The target is a NUDIX domain-containing protein from an Armatimonadota bacterium.

Target sequence, possibly one domain of the protein: MFNQPIPAVGAIIIKDRHILLIKRGAEPSYGKWSVPGGHIELGETIENALKREVLEETGLVVEISHLAGVYDLIARDGENIEHHYVIIEFLAEAVSGKLRAGTDALECRWVPLAEIANWDVTTTVIACLRENNLI

Starting nanobody binder, numbered sequentially along the chain: QVQLQESGGGLVQPGGSLRLSCAASGTISKFGLAGWYRQAPGKERELVASIAGNGGTKYAESVEGRFTISRDNVKNTLYLQMNSLKPEDTAMYYCRDWIKDSWGQGTQVTVSS

Modelled complex:
Amino acid sequence: MFNQPIPAVGAIIIKDRHILLIKRGAEPSYGKWSVPGGHIELGETIENALKREVLEETGLVVEISHLAGVYDLIARDGENIEHHYVIIEFLAEAVSGKLRAGTDALECRWVPLAEIANWDVTTTVIACLRENNLI
Amino acid sequence: QVQLQESGGGLVQPGGSLRLSCAASGTISKFGLAGWYRQAPGKERELVASIAGNGGTKYAESVEGRFTISRDNVKNTLYLQMNSLKPEDTAMYYCRDWIKDSWGQGTQVTVSS
């Protein structure tokens, strides 16, 4: 448990009307679907963090196109704060690589955008998709 | 399917202005990520400007400050306002919707004295 908010990044990657989702293998939101991403490491730029996390988790090389939004993720257990992230989401394009789930994700899948409501996707990702007219 | 149709190109003198339009039809919602490319004779197609669903914009360095991308989600239309046109802006201009993987057929812009 950290005593300060943690900066993180996430990538909204869309190809052929499908979004790339990962199934979370850790709290918060274990077992829910989210976008590839993770913590920004000390000394790391936001762009490099995003490219690194996507490559590690999915095998894909991406380029960033636009900032999609910034979101709070605050998970509580009673009065205790279990997790607090500031998540910077980007629209990104896959430019190379072969899709594979990394060791930190339970699964990764291309999901049709039209079917996103059938998947148990984290609330921050849903909000971001709506704010960007993607759903 | 989404169909995109560009209009507004033409012949204009250096320093002039044009406004390109890209009308989207079919089963369409608001634009999610869309933009304009151009291709001059003998050159590769290049991104000119893009606009994200949240309204964020980006421009090629060569057009920044002179061109403005915008959209009207009620009319399902993407625009490119081109001011202070130069001969090097002469090209076929194409609109693109990345999310629906759609391109228009293009509209010619010619800047000549």
């Amino acid at each position: 448990m950290f005593n300060q908010p943690i900066p993180a990044v996430g990538a909204i990657i869309i190809k052929d009307r499908h979004i790339l989702l990962i199934k979370r293998g850790a709290e918060p939101s274990y077992g829910k679907w989210s976008v590839p991403g993770g913590h920004i490491e000390l000394g790391e730029t936001i762009e490099n963090a995003l490219k690194r996390e996507v490559l590690e988790e999915t095998g894909l090389v991406v380029e960033i196109s636009h900032l999609a939004g910034v979101y709070d993720l605050i998970a509580r257990d009673g009065e205790n704060i279990e997790h607090h992230y500031v998540i910077i989401e980007f629209l990104a394009e896959a430019v190379s690589g072969k899709l594979r789930a990394g060791t930190d994700a339970l699964e990764c899948r291309w999901v049709p955008l039209a079917e996103i409501a059938n998947w148990d996707v984290t609330t921050t990702v849903i909000a971001c998709l709506r704010e960007n007219n993607l759903i | 399917q989404v169909q995109l149709q560009e209009s507004g190109g033409g012949l204009v003198q250096p320093g002039g202005s044009l406004r390109l339009s890209c009308a989207a039809s079919g089963t369409i919602s608001k634009f999610g990520l869309a933009g304009w490319y151009r291709q001059a004779p003998g050159k590769e197609r290049e991104l000119v400007a893009s606009i994200a669903g949240n309204g964020g914009t980006k421009y090629a360095e060569s057009v920044e400050g002179r061109f403005t991308i915008s959209r009207d989600n009620v009319k399902n239309t993407l625009y490119l306002q081109m001011n202070s046109l130069k001969p090097e802006d002469t090209a076929m201009y194409y609109c693109r919707d990345w999310i629906k993987d759609s391109w228009g057929q293009g509209t010619q812009v010619t800047v000549s004295s």

All structures and binding effects here are computed, not measured.

Problem: How does G56A, in the binder's CDR2, compare with the starting baseline?

Solution: It is predicted to be highly damaging. Glycine and alanine both only graze target H66. Elsewhere, binder N54 gains a hydrogen bond to target N132, while binder K58 stops packing against target S65. These shifts hardly explain so large a loss, but the loop may need a backbone shape that glycine adopts more easily.

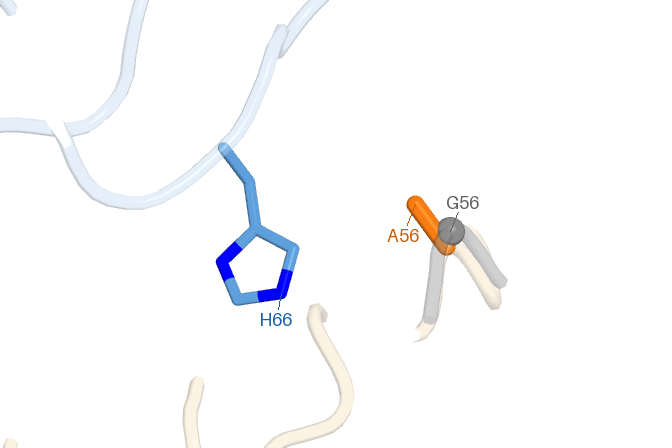
G56A near target H66, with the old side chain gray, the new one orange and target residues blue. Here and below, any dashes link polar atoms that lie close in one sampled model; a bond that most other predictions lack is treated as absent in the text.

Problem: What does I99L do in the binder's CDR3?

Solution: The mutation is predicted to be damaging. Isoleucine packs against target I14 and L134, whereas leucine keeps only L134. The two side chains are equal in size, so this hydrophobic patch appears sensitive to where the chain branches.

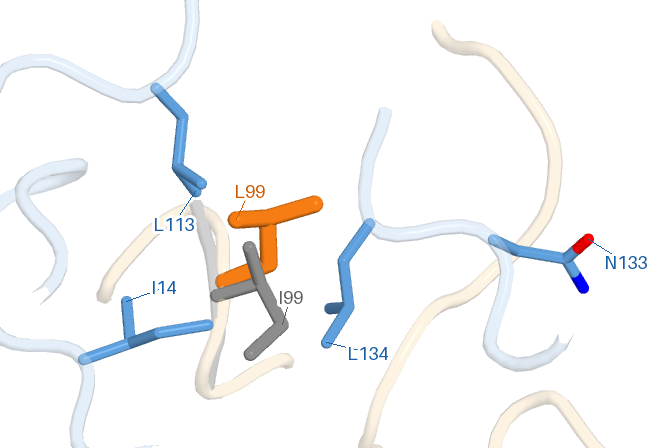
I99L with target I14, L113, N133 and L134.

Problem: How does the CDR3 mutant W98H fare?

Solution: Severe damage is predicted. The tryptophan hydrogen-bonds to target E93, and with histidine the binder cannot be placed reliably. Histidine can also donate a hydrogen bond, so its smaller, more polar ring may be the difficulty.

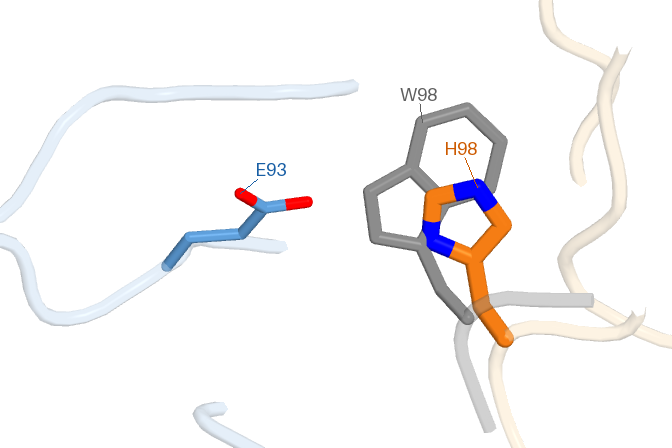
W98H with target E93.

Problem: What follows from S50L in CDR2?

Solution: This mutant is predicted to be very damaging. The serine hydrogen-bonds to target H66, while the leucine version has no dependable binding position. Leucine removes the hydroxyl and adds bulk, either of which could disturb the fit against the histidine.

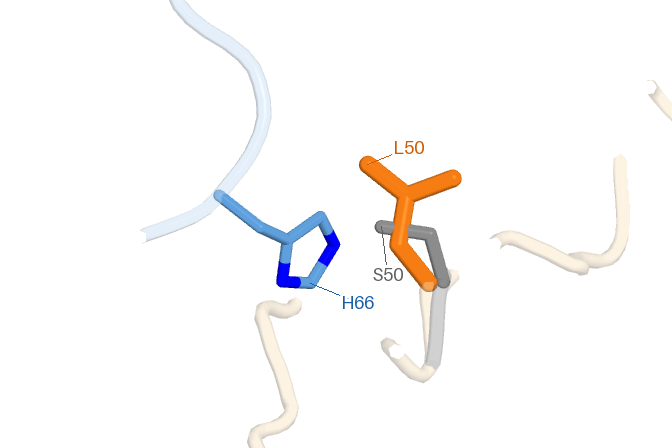
S50L laid onto the earlier design's pose, with target H66.

Problem: N54E puts a negative charge in CDR2. What is the effect?

Solution: The change is predicted to be strongly damaging. The asparagine hydrogen-bonds to the backbone of target L67 and A68 and rests against N132. With glutamate, the arrangement of the complex becomes uncertain. An amide can both donate and accept hydrogen bonds along a strand, whereas the longer, charged glutamate can only accept them.

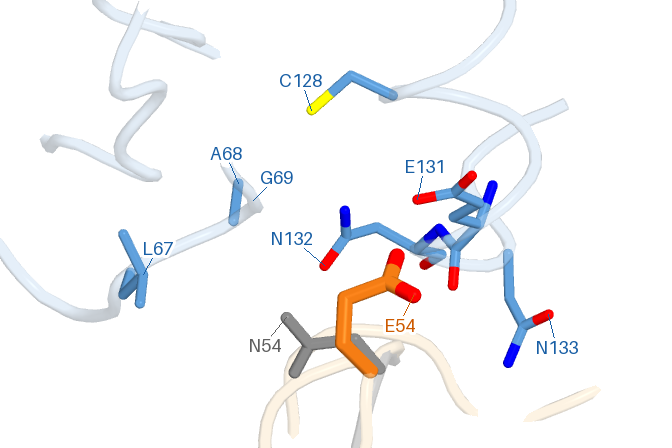
N54E laid onto the earlier design's pose, with target L67, A68, E131, N132 and neighbors.

Problem: What about a positive charge there, N54K?

Solution: Lysine is also predicted to be highly damaging. No trustworthy placement emerges to replace asparagine's contacts with target L67, A68 and N132. Since both charges fare badly, the site probably depends on the short reach and hydrogen-bonding pattern of the neutral amide.

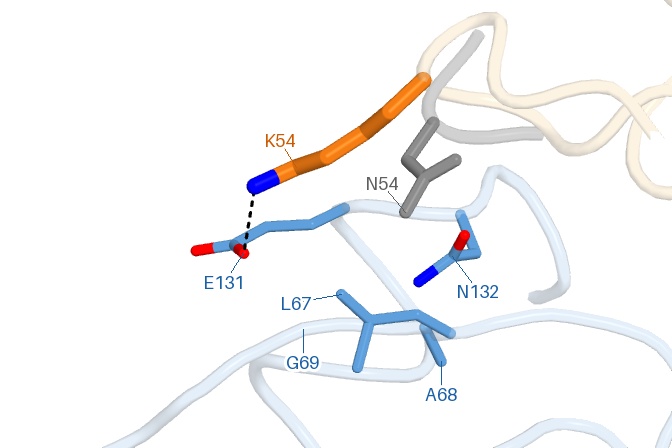
N54K with target L67, A68, G69, E131 and N132.

Problem: How does G53S affect the binder's CDR2?

Solution: The prediction is of major damage. The glycine backbone hydrogen-bonds to target N133, and the serine mutant lacks a well-defined binding mode. Serine has the same backbone groups, so its side chain may crowd the target or disfavor the loop shape that presents them.

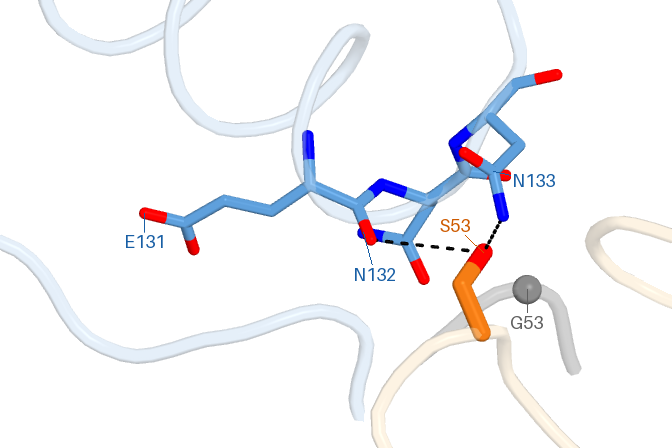
G53S with target E131, N132 and N133.

Problem: What happens with L33R in CDR1?

Solution: Arginine is predicted to be severely damaging. The leucine lies against target H66, while the mutant cannot be positioned with confidence. A flexible, charged side chain may be costly to bury against this strand.

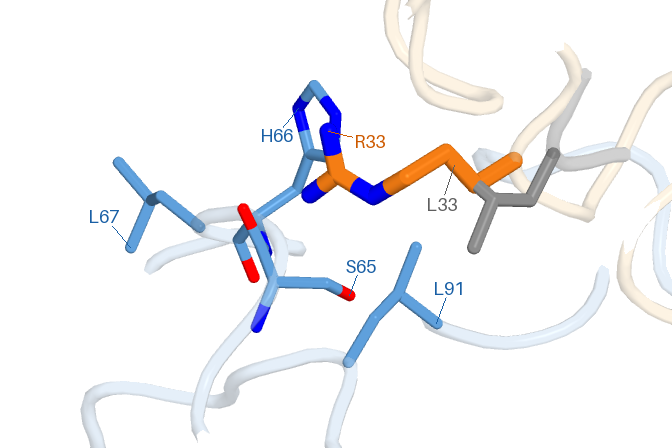
L33R laid onto the earlier design's pose, with target S65, H66, L67 and L91.

Problem: How does L33W compare with the baseline?

Solution: It is predicted to be advantageous. In place of leucine's contact with target H66, tryptophan hydrogen-bonds to S65 and spreads over S65, L91, A92 and E93. Its broad ring and indole NH seem well suited to this partly polar strand surface. Binder D101 also exchanges an unfavorable approach to like-charged target D16 for a packing contact with it. L33W becomes the baseline.

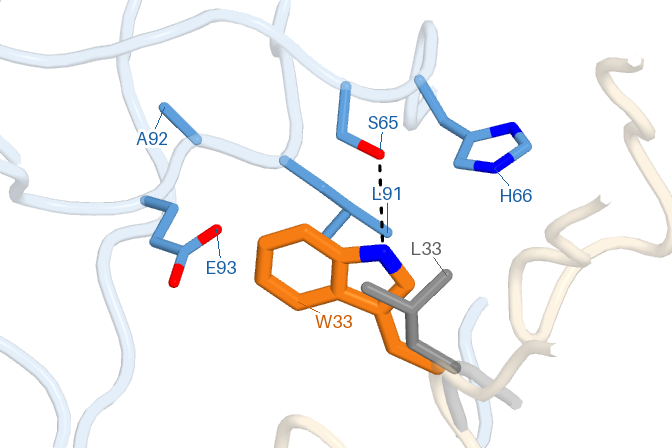
L33W with target S65, H66, L91, A92 and E93.

Problem: On the L33W baseline, what does D101S do in CDR3?

Solution: Here it is predicted to be very damaging. The aspartate packs against target D16, and with serine the binder's position is unresolved. Removing an acid next to another acid would ordinarily seem helpful, and the contacts offer no clear explanation for the size of the loss.

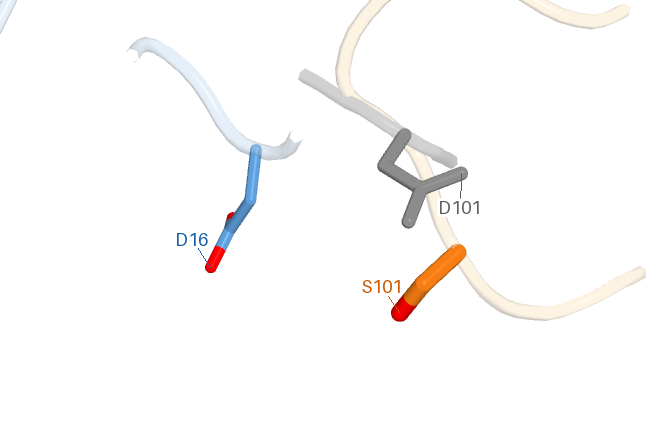
D101S laid onto the earlier design's pose, with target D16.

Problem: What is the effect of adding W98F to this baseline?

Solution: An advantage is predicted. Phenylalanine gives up tryptophan's hydrogen bond to target E93 and packs against that residue instead, while binder D101 loses its packing on target D16. Taken with W98H, this suggests that a largely nonpolar ring matters more here than a hydrogen bond. The baseline is now L33W/W98F.

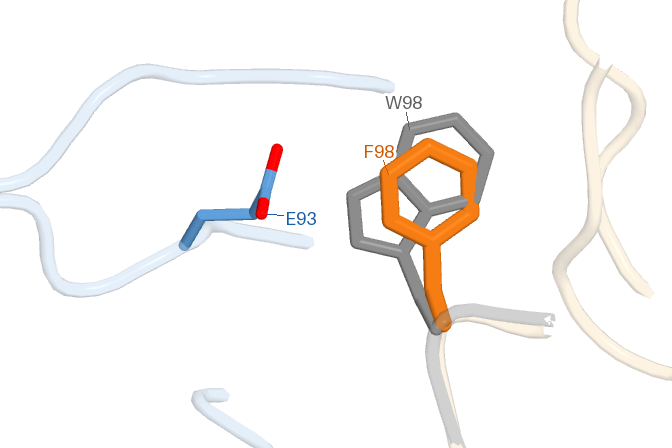
W98F with target E93.

Problem: How does D101S fare on the L33W/W98F baseline?

Solution: This time it is predicted to be tolerated, with essentially no change. The aspartate now only brushes target D16, while serine packs against D16 and hydrogen-bonds to its backbone, to no net benefit. The same mutation can thus behave differently on different backgrounds, perhaps here because the aspartate is less engaged once F98 is present. D101 stays.

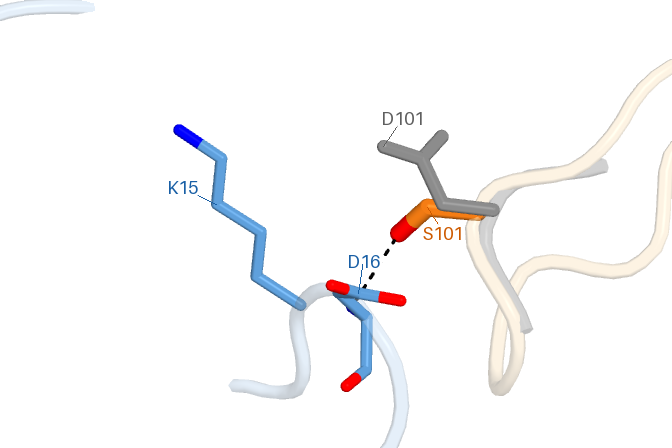
D101S with target K15 and D16.

Problem: What does G32R do in CDR1?

Solution: The mutation is predicted to be tolerated, leaving the design about level. Glycine scarcely reaches target N132, whereas arginine packs against N133 and hydrogen-bonds to its backbone. However, binder N54 loses its hydrogen bond to the backbone of target A68, which may cancel the gain. The baseline is unchanged.

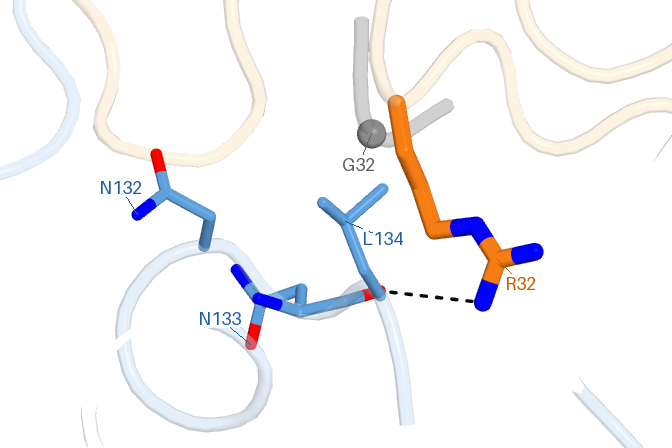
G32R with target N132, N133 and L134.

Problem: What is the result of W33M in CDR1?

Solution: Methionine is predicted to be highly damaging. Tryptophan hydrogen-bonds to target S65 and covers S65, L91, A92 and E93, while the mutant yields no reliable complex. Since leucine also trails tryptophan, hydrophobicity alone seems insufficient, and the ring's breadth, rigidity or NH probably matters.

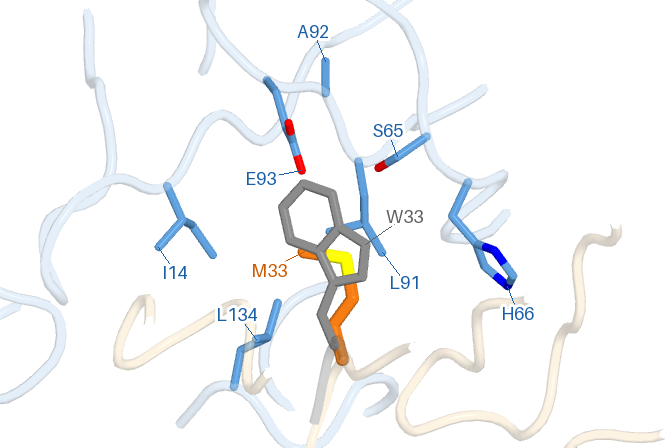
W33M with target S65, H66, L91, A92, E93 and neighbors.

Problem: How does the CDR3 mutation D101V compare with the baseline?

Solution: It is predicted to be damaging. Aspartate and valine both make only marginal contact with target D16, so the contacts do not account for the difference. Because serine is tolerated on this same baseline, the position may prefer a polar side chain to a branched, nonpolar one.

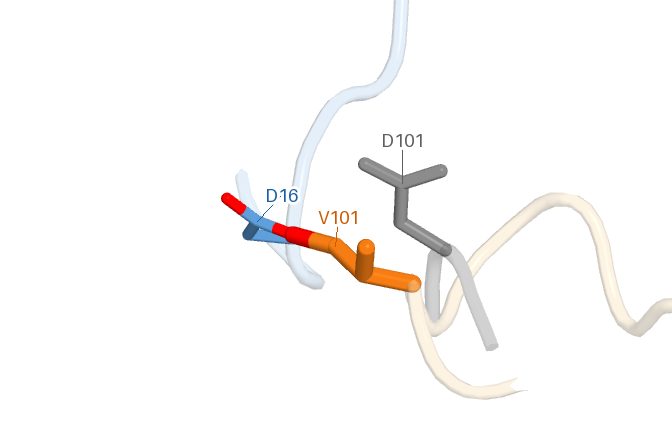
D101V with target D16.

Problem: What does I51T change in CDR2?

Solution: Threonine is predicted to be tolerated, with little effect either way. Both residues make only glancing contact with target H66, so a smaller, more polar side chain probably has little to gain or lose at the interface. The baseline keeps I51.

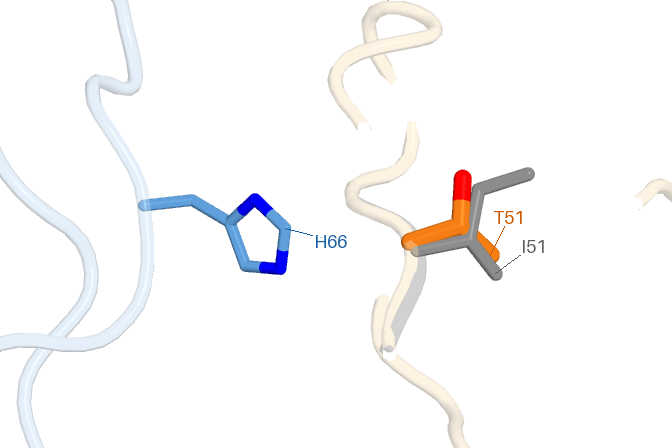
I51T with target H66.

Problem: How does the CDR1 mutant G32V fare?

Solution: Valine is predicted to be advantageous. Where glycine hardly meets target N132, valine packs against N133. Binder N54 also gains a hydrogen bond to target N132 and keeps its backbone contacts. Compared with arginine, a compact side chain seems to fill the space without unsettling CDR2. G32V joins the baseline.

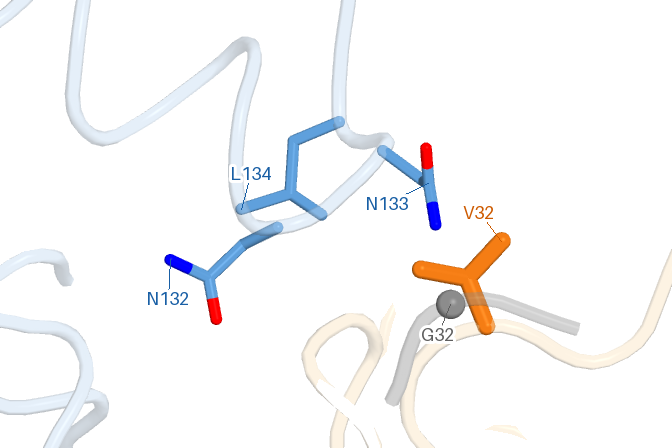
G32V with target N132, N133 and L134.

The best design overall is G32V/L33W/W98F, which is predicted to be far better than the starting nanobody and has a confidently modelled interface.

Final sequence: QVQLQESGGGLVQPGGSLRLSCAASGTISKFVWAGWYRQAPGKERELVASIAGNGGTKYAESVEGRFTISRDNVKNTLYLQMNSLKPEDTAMYYCRDFIKDSWGQGTQVTVSS

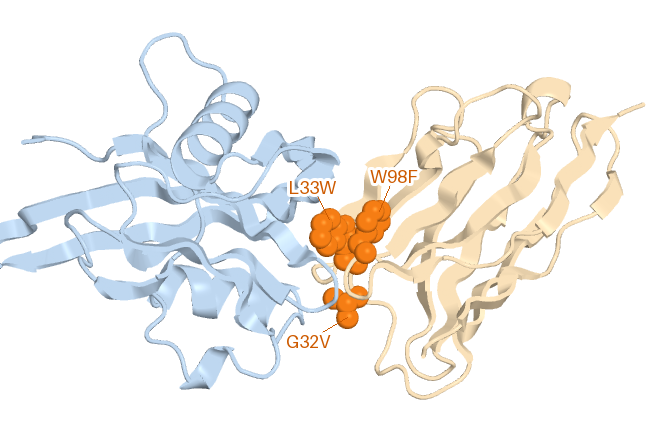
The whole final complex, with the target pale blue, the binder pale orange and side chains that differ from the start as orange spheres.

Against the target's strands, the predictions favor aromatic side chains at binder positions 33 and 98. Tryptophan at 33 covers target S65 and L91 through E93 and hydrogen-bonds to S65. Phenylalanine at 98 packs against target E93, which also forms a salt bridge with binder R96 in the final model. Arginine or methionine at 33 and histidine at 98 are strongly disfavored.

In CDR2, the predictions favor keeping the small and polar residues. Binder S50 hydrogen-bonds to target H66, and binder A52 packs against it. Binder N54 hydrogen-bonds to target N132 and to the backbone of L67 and A68, while binder K58 bonds to the backbone of target I64 and S65. Positions 53 and 56 are best left as glycine, and leucine at 50 and long charged residues at 54 are best avoided.

Compact, branched hydrophobic side chains are favored at two further places: valine at binder 32 against target N133, and isoleucine rather than leucine at binder 99 against target I14, R17 and L134. The backbone of I99 also pairs with that of target D16 and R17, and binder K100 rests on R17. Binder 51 accepts threonine, while binder 101 disfavors valine and accepts serine only on the background containing F98. An added hydrogen bond does not by itself bring a predicted gain, and the favored mutations all bring new packing while preserving the hydrogen bonds of CDR2.